Designing a nanobody against a Streptomycetaceae phage tail assembly protein

A largely helical surface that mixes oily side chains with charged and polar ones poses a chemical problem: a binder must cover the nonpolar patches without stranding polar groups away from water. Here that surface belongs to a phage tail assembly protein from Streptomycetaceae, and the binder is a nanobody. All structures and binding effects below are computed, not measured.

Target sequence: MAKLNVADLRSEAATRYAALELETEDGRTIVLRNLLRLDDAARKTAQALLGAFAKKASGKGGKGKESTDDLAELDAQERAITDFLLLVADDTEALRDLLADFDLALKMALVEHWTEATQPGEAQRSAS

Starting nanobody: QVQLQESGGGLVQPGGSLRLSCAASGSITSRNAVGWYRQAPGKQREPVAISFGRGLLWYAEPVKGRFTISRDNAQNKVYLQMNSLKPEDTAVYYCWLRRFSSLFGSWGQGTQVTVSS

A model of the two together, with the target as the first chain:
């Protein structure tokens, strides 16, 4: 007979679905959560933000894209990245203040680290 | 500049399955977003399924539960398993790859998928 304690299950989930801990220069810690630790509403919002990014990354659909469209697309991508990071943060206001000083390169680097820390690594190898 | 080549398209009956493959001429890493877009006649190209990074997946609502994206970074391949196909899935399907540091992604030539009895 198998026995499972709910408290142990909660502890296992916290370890298995790790977050990224971001230490600020003034010594605070901001936690960027794993998507599986968000509630259903937040996960739906995260999926919507990913979809919006995907749609803007495909271009506007038609041909005839002009040079100013490139800058607008970059701004939209930066906004989507920012909104996504704020969504997963435990302290949204602390992260907002920090990101005010970040350029796009730093925001993208943070998303890359978040993805590496919080997403399973085995899924891509199973496709071979 | 990465070149992408799709394969696996064709004609299939409703309810059938197809598996699309995409071969990349350069490395695909866990930091690249890769995915599939489609364009039906007279419509704008739209995202279908995207893998962000190591395993953050996104699917368009009409394909959730029926399509599965996967990738093999070691072999520089991306796949789309399409099950329970419907006539409205008829489109040219494009492989797409983007590095986070790049302004734009790379597109394949496209492969036609036709779902018709």
């Amino acid at each position: 007979m198998a026995k499972l304690n709910v408290a142990d299950l909660r502890s296992e989930a916290a370890t298995r679905y790790a977050a990224l801990e971001l230490e600020t220069e003034d010594g605070r810690t901001i936690v960027l959560r794993n998507l599986l630790r968000l509630d259903d509403a937040a996960r739906k919002t995260a999926q919507a933000l990913l979809g919006a990014f995907a749609k803007k990354a495909s271009g506007k659909g038609g041909k005839g894209k002009e040079s100013t469209d490139d800058l607008a697309e970059l701004d939209a991508q930066e906004r989507a990245i920012t909104d996504f990071l704020l969504l997963v943060a435990d302290d949204t206001e602390a992260l907002r203040d920090l990101l005010a000083d970040f350029d796009l390169a730093l925001k993208m680097a943070l998303v890359e680290h978040w993805t590496e820390a919080t997403q399973p690594g085995e899924a891509q190898r199973s496709a071979s | 500049q990465v070149q992408l080549q799709e394969s696996g398209g064709g004609l299939v009956q409703p309810g059938g399955s197809l598996r699309l493959s995409c071969a990349a001429s350069g490395s695909i890493t866990s930091r690249n977003a890769v995915g599939w877009y489609r364009q039906a006649p007279g419509k704008q190209r739209e995202p279908v399924a995207i893998s962000f990074g190591r395993g953050l997946l996104w699917y368009a609502e009409p394909v959730k539960g029926r399509f599965t994206i996967s990738r093999d970074n070691a072999q520089n391949k991306v796949y789309l398993q399409m099950n329970s196909l419907k006539p409205e899935d008829t489109a040219v399907y494009y492989c797409w790859l983007r590095r986070f540091s790049s302004l734009f992604g790379s597109w394949g030539q496209g492969t036609q998928v036709t779902v018709s009895s």

Residues are numbered sequentially along each chain, not by an antibody scheme. Each step makes one or more swaps in the current lead, initially the starting nanobody, and is judged against it.

What does Phe52→Gly in CDR2 + Leu103→Ala in CDR3 do? The variant is a much poorer predicted binder, with no reliable pose, and is dropped. Phe52 had rested against the target's Leu50 and Phe53, while Leu103 only grazed its Leu74 and Gln77. Losing the aromatic ring is a plausible cause, but the swaps are not tested separately.

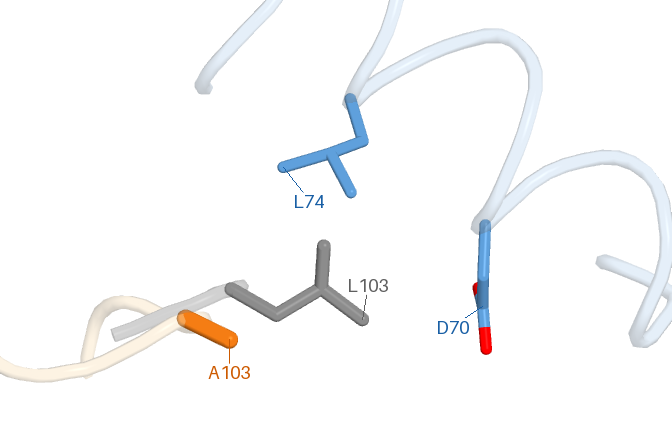
Leu103→Ala, laid onto the earlier pose near the target's Asp70 and Leu74, with the old side chain gray, the new one orange and target residues blue. Only one of the repeated predictions is pictured each time, with dashes for its possible hydrogen bonds; only those that persist from model to model count as bonds in the text.

How does Phe100→Tyr in CDR3 fare? Predicted binding is about the same, so the lead stays. Phenylalanine lay against the target's Val111 and Glu112, and tyrosine keeps only Glu112. Elsewhere, framework Arg45 gains a backbone hydrogen bond with the target's Ser58.

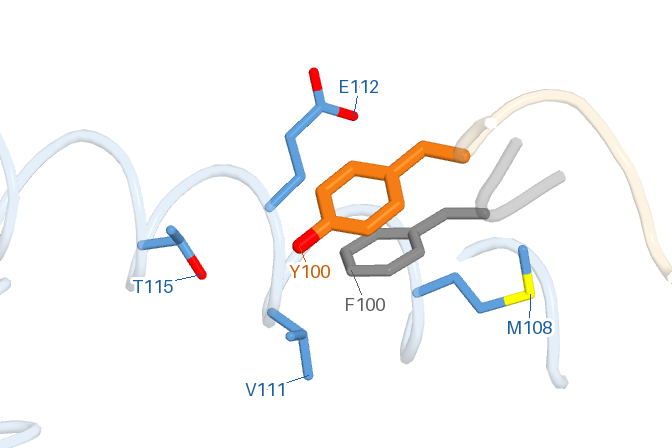
Phe100→Tyr beside the target's Met108, Val111, Glu112 and Thr115.

What about Phe104→Leu, also in CDR3? It is a comparable predicted binder and is not kept. The ring had no steady partner, and leucine merely brushes the target's Asp70 and Glu73, so little seems at stake. The binder's Phe100 trades the target's Val111 for Ala109.

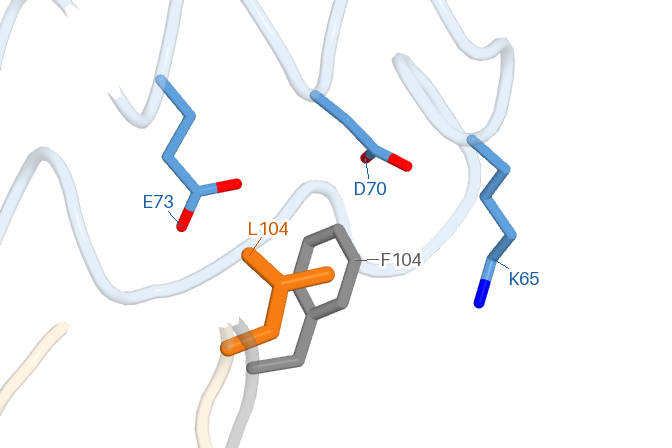
Phe104→Leu near the target's Lys65, Asp70 and Glu73.

What follows from Arg31→Ser in CDR1 + Phe100→Gly? Predicted binding holds level, and the lead is unchanged. Serine gives up a salt bridge to the target's Glu116, and glycine only skims Met108 and Glu112. New packing, by the binder's Tyr37 on the target's Ala54 and the binder's Phe104 on its Leu74, may compensate.

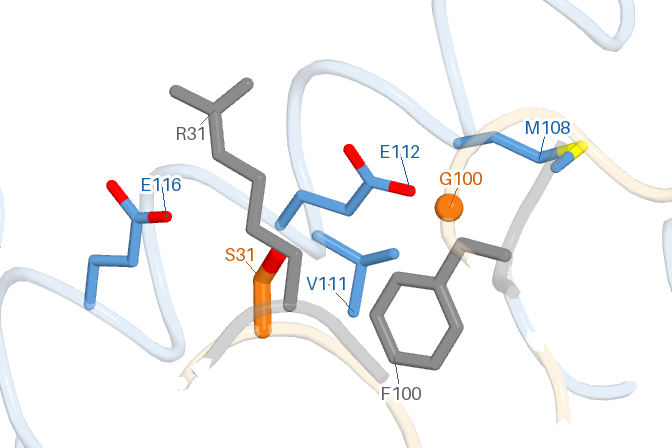
Arg31→Ser + Phe100→Gly with the target's Met108, Val111, Glu112 and Glu116.

How does Leu57→Phe in CDR2 + Arg98→His in CDR3 compare? This pair makes a poorer predicted binder and is set aside. The binder's position 57 keeps its backbone hydrogen bond to the target's Gln47. Arg98 had lain against the target's Phe53 and hydrogen-bonded to Gln77, whereas the shorter histidine holds neither. Either swap could still be responsible.

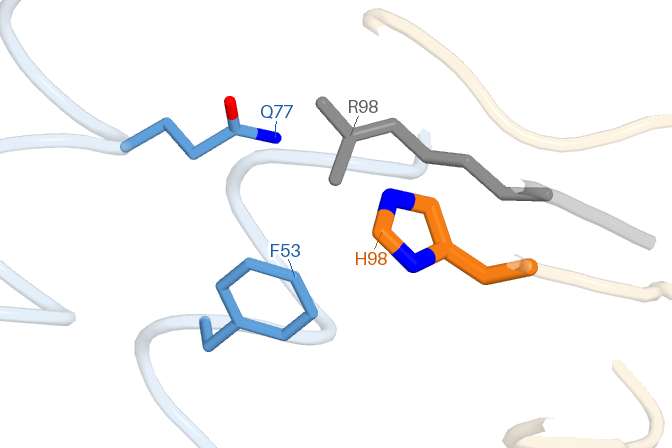
Arg98→His near the target's Phe53 and Gln77.

What happens with Gly53→Lys in CDR2? The result is a far poorer predicted binder that finds no convincing pose, and it is discarded. Glycine sat just within reach of the target's Thr115. A long, charged side chain probably lacks room there, or the loop may need glycine's backbone freedom.

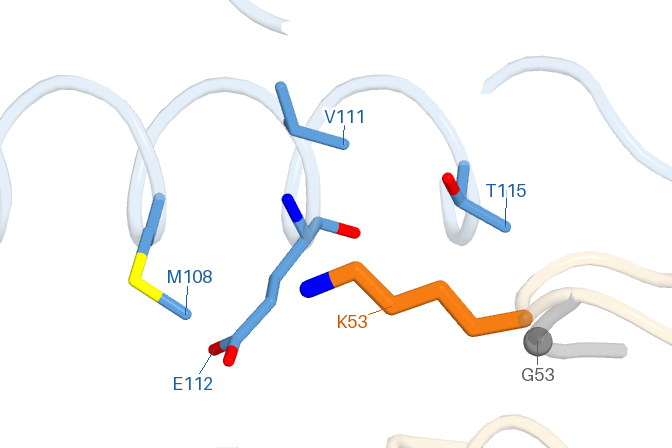
Gly53→Lys, laid onto the earlier pose by the target's Met108, Val111, Glu112 and Thr115.

And Arg54→Leu in CDR2 + Leu103→Trp? This is a much poorer predicted binder, without a dependable pose, so the lead stands. Arg54 had only brushed the target's Gln119 and Gly121, and Leu103 its Leu74 and Gln77. Such light contacts do not explain the loss, though tryptophan's bulk could cause crowding.

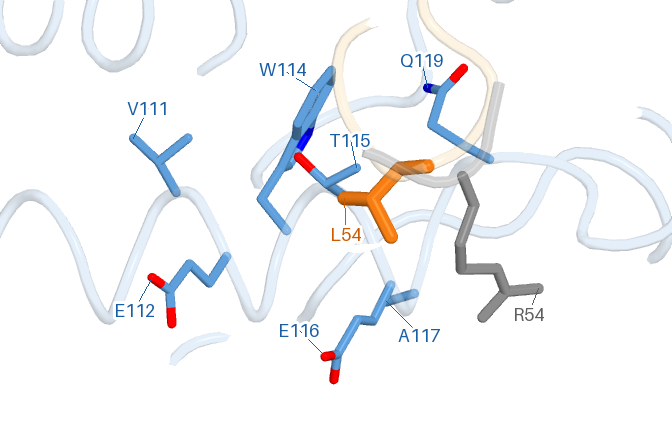
Arg54→Leu, laid onto the earlier pose near the target's Trp114, Thr115, Glu116 and Gln119.

What does Phe104→Asn change? It is neither a better nor a poorer predicted binder, and is not adopted. The pose shifts, asparagine grazes the target's Glu66, and the binder's Arg45 gains a backbone hydrogen bond with the target's Ser58. Aromatic, aliphatic and polar residues all serve here, suggesting a peripheral position.

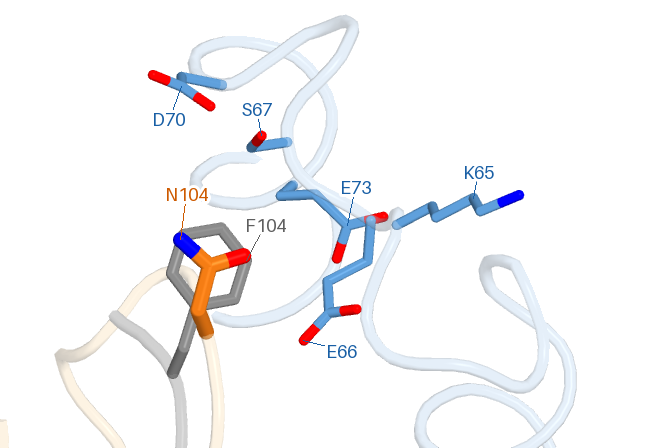
Phe104→Asn near the target's Lys65, Glu66, Asp70 and Glu73.

How does Arg54→Gly do? It gives a better predicted binder, which becomes the current lead. Glycine touches the target's Gln119, Pro120 and Gly121 about as lightly as arginine touched that loop, but the binder's neighbouring Gly55 now forms a backbone-to-backbone hydrogen bond with Gln119. Added flexibility may let the two loops align.

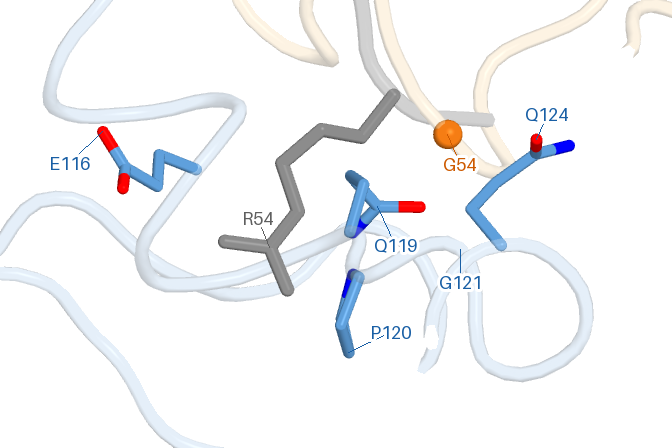
Arg54→Gly beside the target's Gln119, Pro120 and Gly121.

What comes of Asn32→Thr + Ala33→Met in CDR1? Together they yield a better predicted binder, and both are carried forward. Neither original residue had a steady contact, nor does threonine, but in a shifted pose methionine reaches the target's Phe53. Its flexible, nonpolar chain suits an aromatic face, although the gain belongs to the pair.

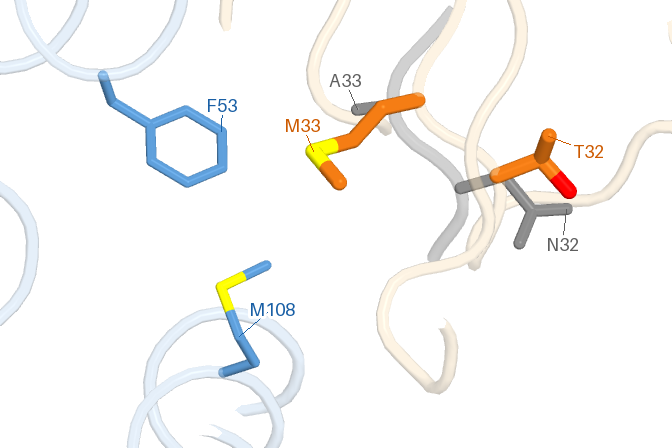
Asn32→Thr + Ala33→Met near the target's Phe53 and Met108.

What is the effect of Leu56→Arg in CDR2? The variant is a far poorer predicted binder, cannot be placed with confidence, and is dropped. Leucine had nestled against the target's Leu50 and Thr115. Putting a charge into that largely nonpolar spot probably costs hydration without offering a partner.

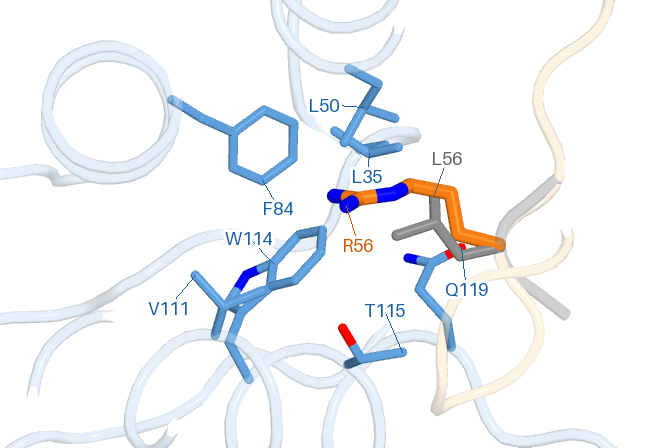
Leu56→Arg, laid onto the earlier pose among the target's Leu35, Leu50, Trp114 and Thr115.

Where does Arg98→Gln leave the design? Predicted binding is essentially unchanged, and arginine stays. A hydrogen bond to the target's Gln77 gives way to packing on its Phe53. As the pose shifts, the binder's Arg31, Met33 and Ile50 gain packing, while its Phe52 leaves Phe53 and its Gly55 and Trp58 lose hydrogen bonds. These changes appear to cancel.

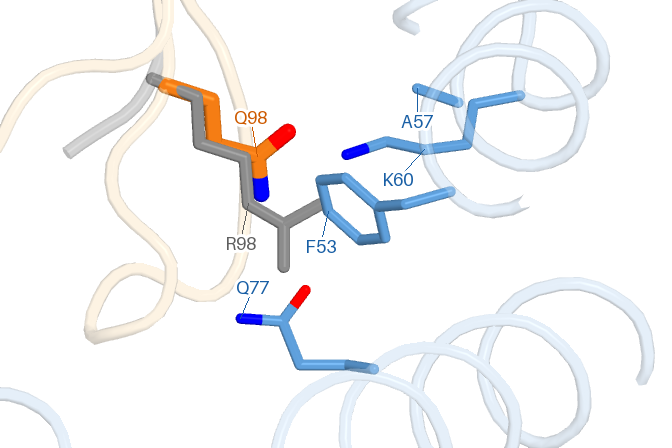
Arg98→Gln, with the old binder laid onto the new pose, near the target's Phe53 and Gln77.

And Arg98→Ser? This is an equivalent predicted binder, so the lead remains. Serine scarcely reaches the target's Phe53, and the shifted pose loses the same contacts as with glutamine. The binder's Ser30 and Arg45 add hydrogen bonds, and its Arg31 adds packing. The bond to the target's Gln77 therefore seems dispensable, which cautions against blaming histidine alone earlier.

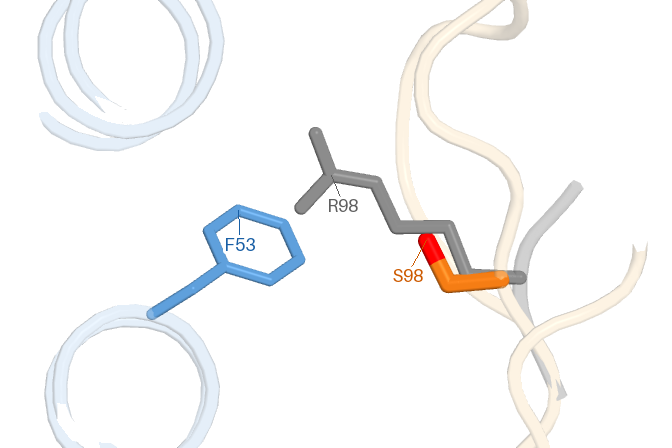
Arg98→Ser, with the old binder laid onto the new pose, near the target's Phe53.

What does Gly54→Tyr + Leu56→Asp bring? It produces a much poorer predicted binder with no trustworthy pose, and is not retained. A bulky ring replaces glycine beside the target's Gln119 loop, and a carboxylate replaces the leucine against its Leu50 and Thr115. The result fits a dislike of charge at the binder's position 56, though tyrosine may contribute.

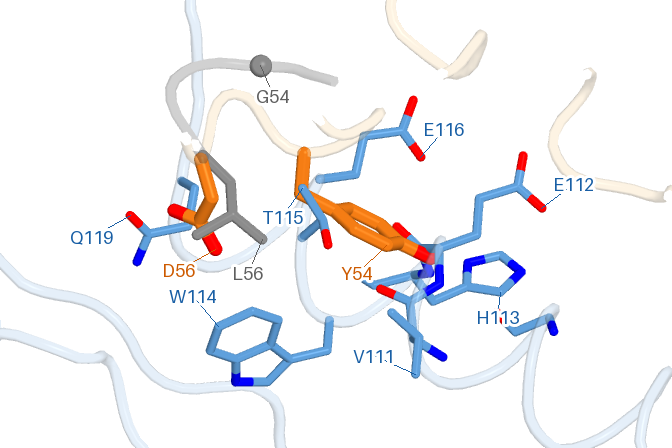
Gly54→Tyr + Leu56→Asp, laid onto the earlier pose near the target's Glu112, Thr115, Glu116 and Gln119.

How does Gly55→Ile in CDR2 turn out? It is a poorer predicted binder, and glycine stays. Isoleucine leans on the target's Leu36 instead of making the backbone bond to Gln119. The pose moves, and despite new contacts from the binder's Ser30, Arg45 and Ile50, its Arg31 loses salt bridges to the target's Glu112 and Glu116. A branched residue may distort this turn.

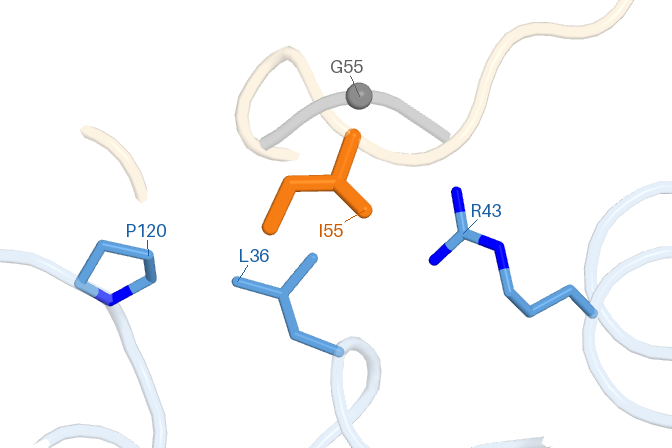
Gly55→Ile, with the old binder laid onto the new pose, near the target's Leu36, Arg43 and Pro120.

What about Trp58→Ser in CDR2? The outcome is a far poorer predicted binder with no credible pose, so tryptophan stays. It had covered the target's Gln47, Leu50 and Gly51 and hydrogen-bonded to the Gln47 backbone. Glycine leaves a flat patch on a helix that suits a broad ring, and serine is presumably too small to cover it.

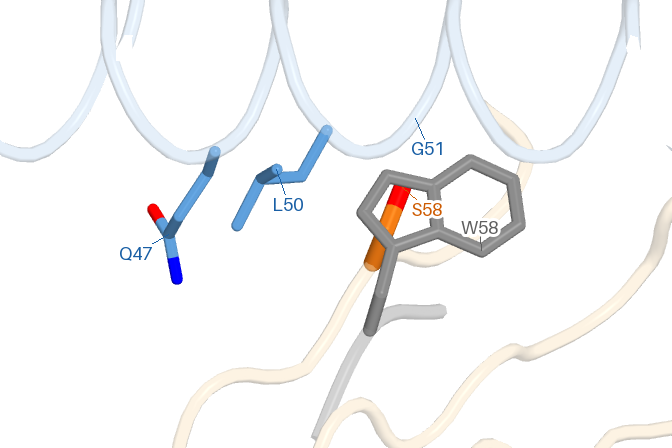
Trp58→Ser by the target's Gln47, Leu50 and Gly51.

What does Phe100→Tyr do in the current lead? It makes a better predicted binder and is kept. Phenylalanine lay against the target's Met108 and Glu112, and tyrosine adds Val111. The same swap was neutral earlier, so its value likely depends on the intervening changes in CDR1 and CDR2.

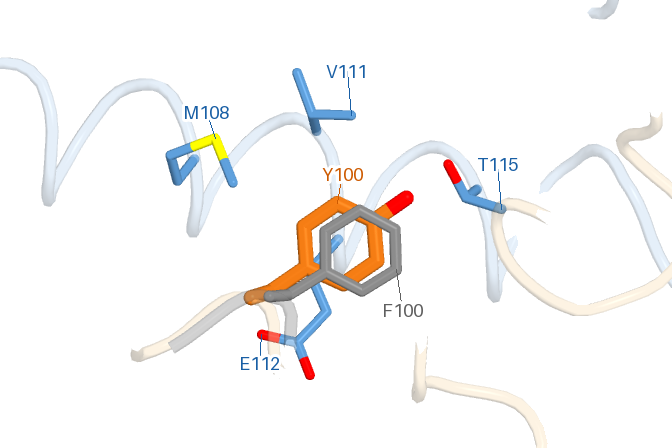
Phe100→Tyr with the target's Met108, Val111, Glu112 and Thr115.

The best design carries Asn32→Thr + Ala33→Met + Arg54→Gly + Phe100→Tyr. It is a far better predicted binder than the start, with a confidently modelled interface.

Final nanobody: QVQLQESGGGLVQPGGSLRLSCAASGSITSRTMVGWYRQAPGKQREPVAISFGGGLLWYAEPVKGRFTISRDNAQNKVYLQMNSLKPEDTAVYYCWLRRYSSLFGSWGQGTQVTVSS

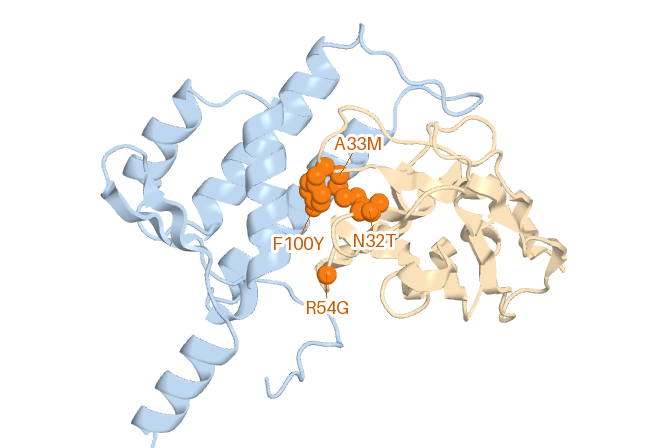
The whole final complex, with the target pale blue, the binder pale orange and side chains that differ from the start as orange spheres.

The predictions favor a nonpolar CDR2 core against the target's Gln47–Ala54 stretch: a broad aromatic at the binder's position 58, an uncharged hydrophobic residue at 56 and probably a ring at 52. Framework Tyr37, Pro47, Ile50 and Trp107 extend the contact across the target's Ala54 to Ser58, though none was varied. Glycines at the binder's 53, 54 and 55 are preferred, the last bonding to the target's Gln119 backbone.

On the target's Met108–Glu116 helix, the predictions favor the binder's Tyr100 in this setting, alongside Arg31 pairing with two glutamates, though an earlier variant managed without either side chain. Thr32 with Met33 is favored as a pair, even though methionine's contact with the target's Phe53 is not evident in the final model. The binder's 104 is tolerant, and its 98 accepts arginine, glutamine or serine. Avoid charge at 56, lysine at 53, isoleucine at 55 and a small residue at 58, and be wary of changing Leu103, which was altered only in pairs that fared much worse.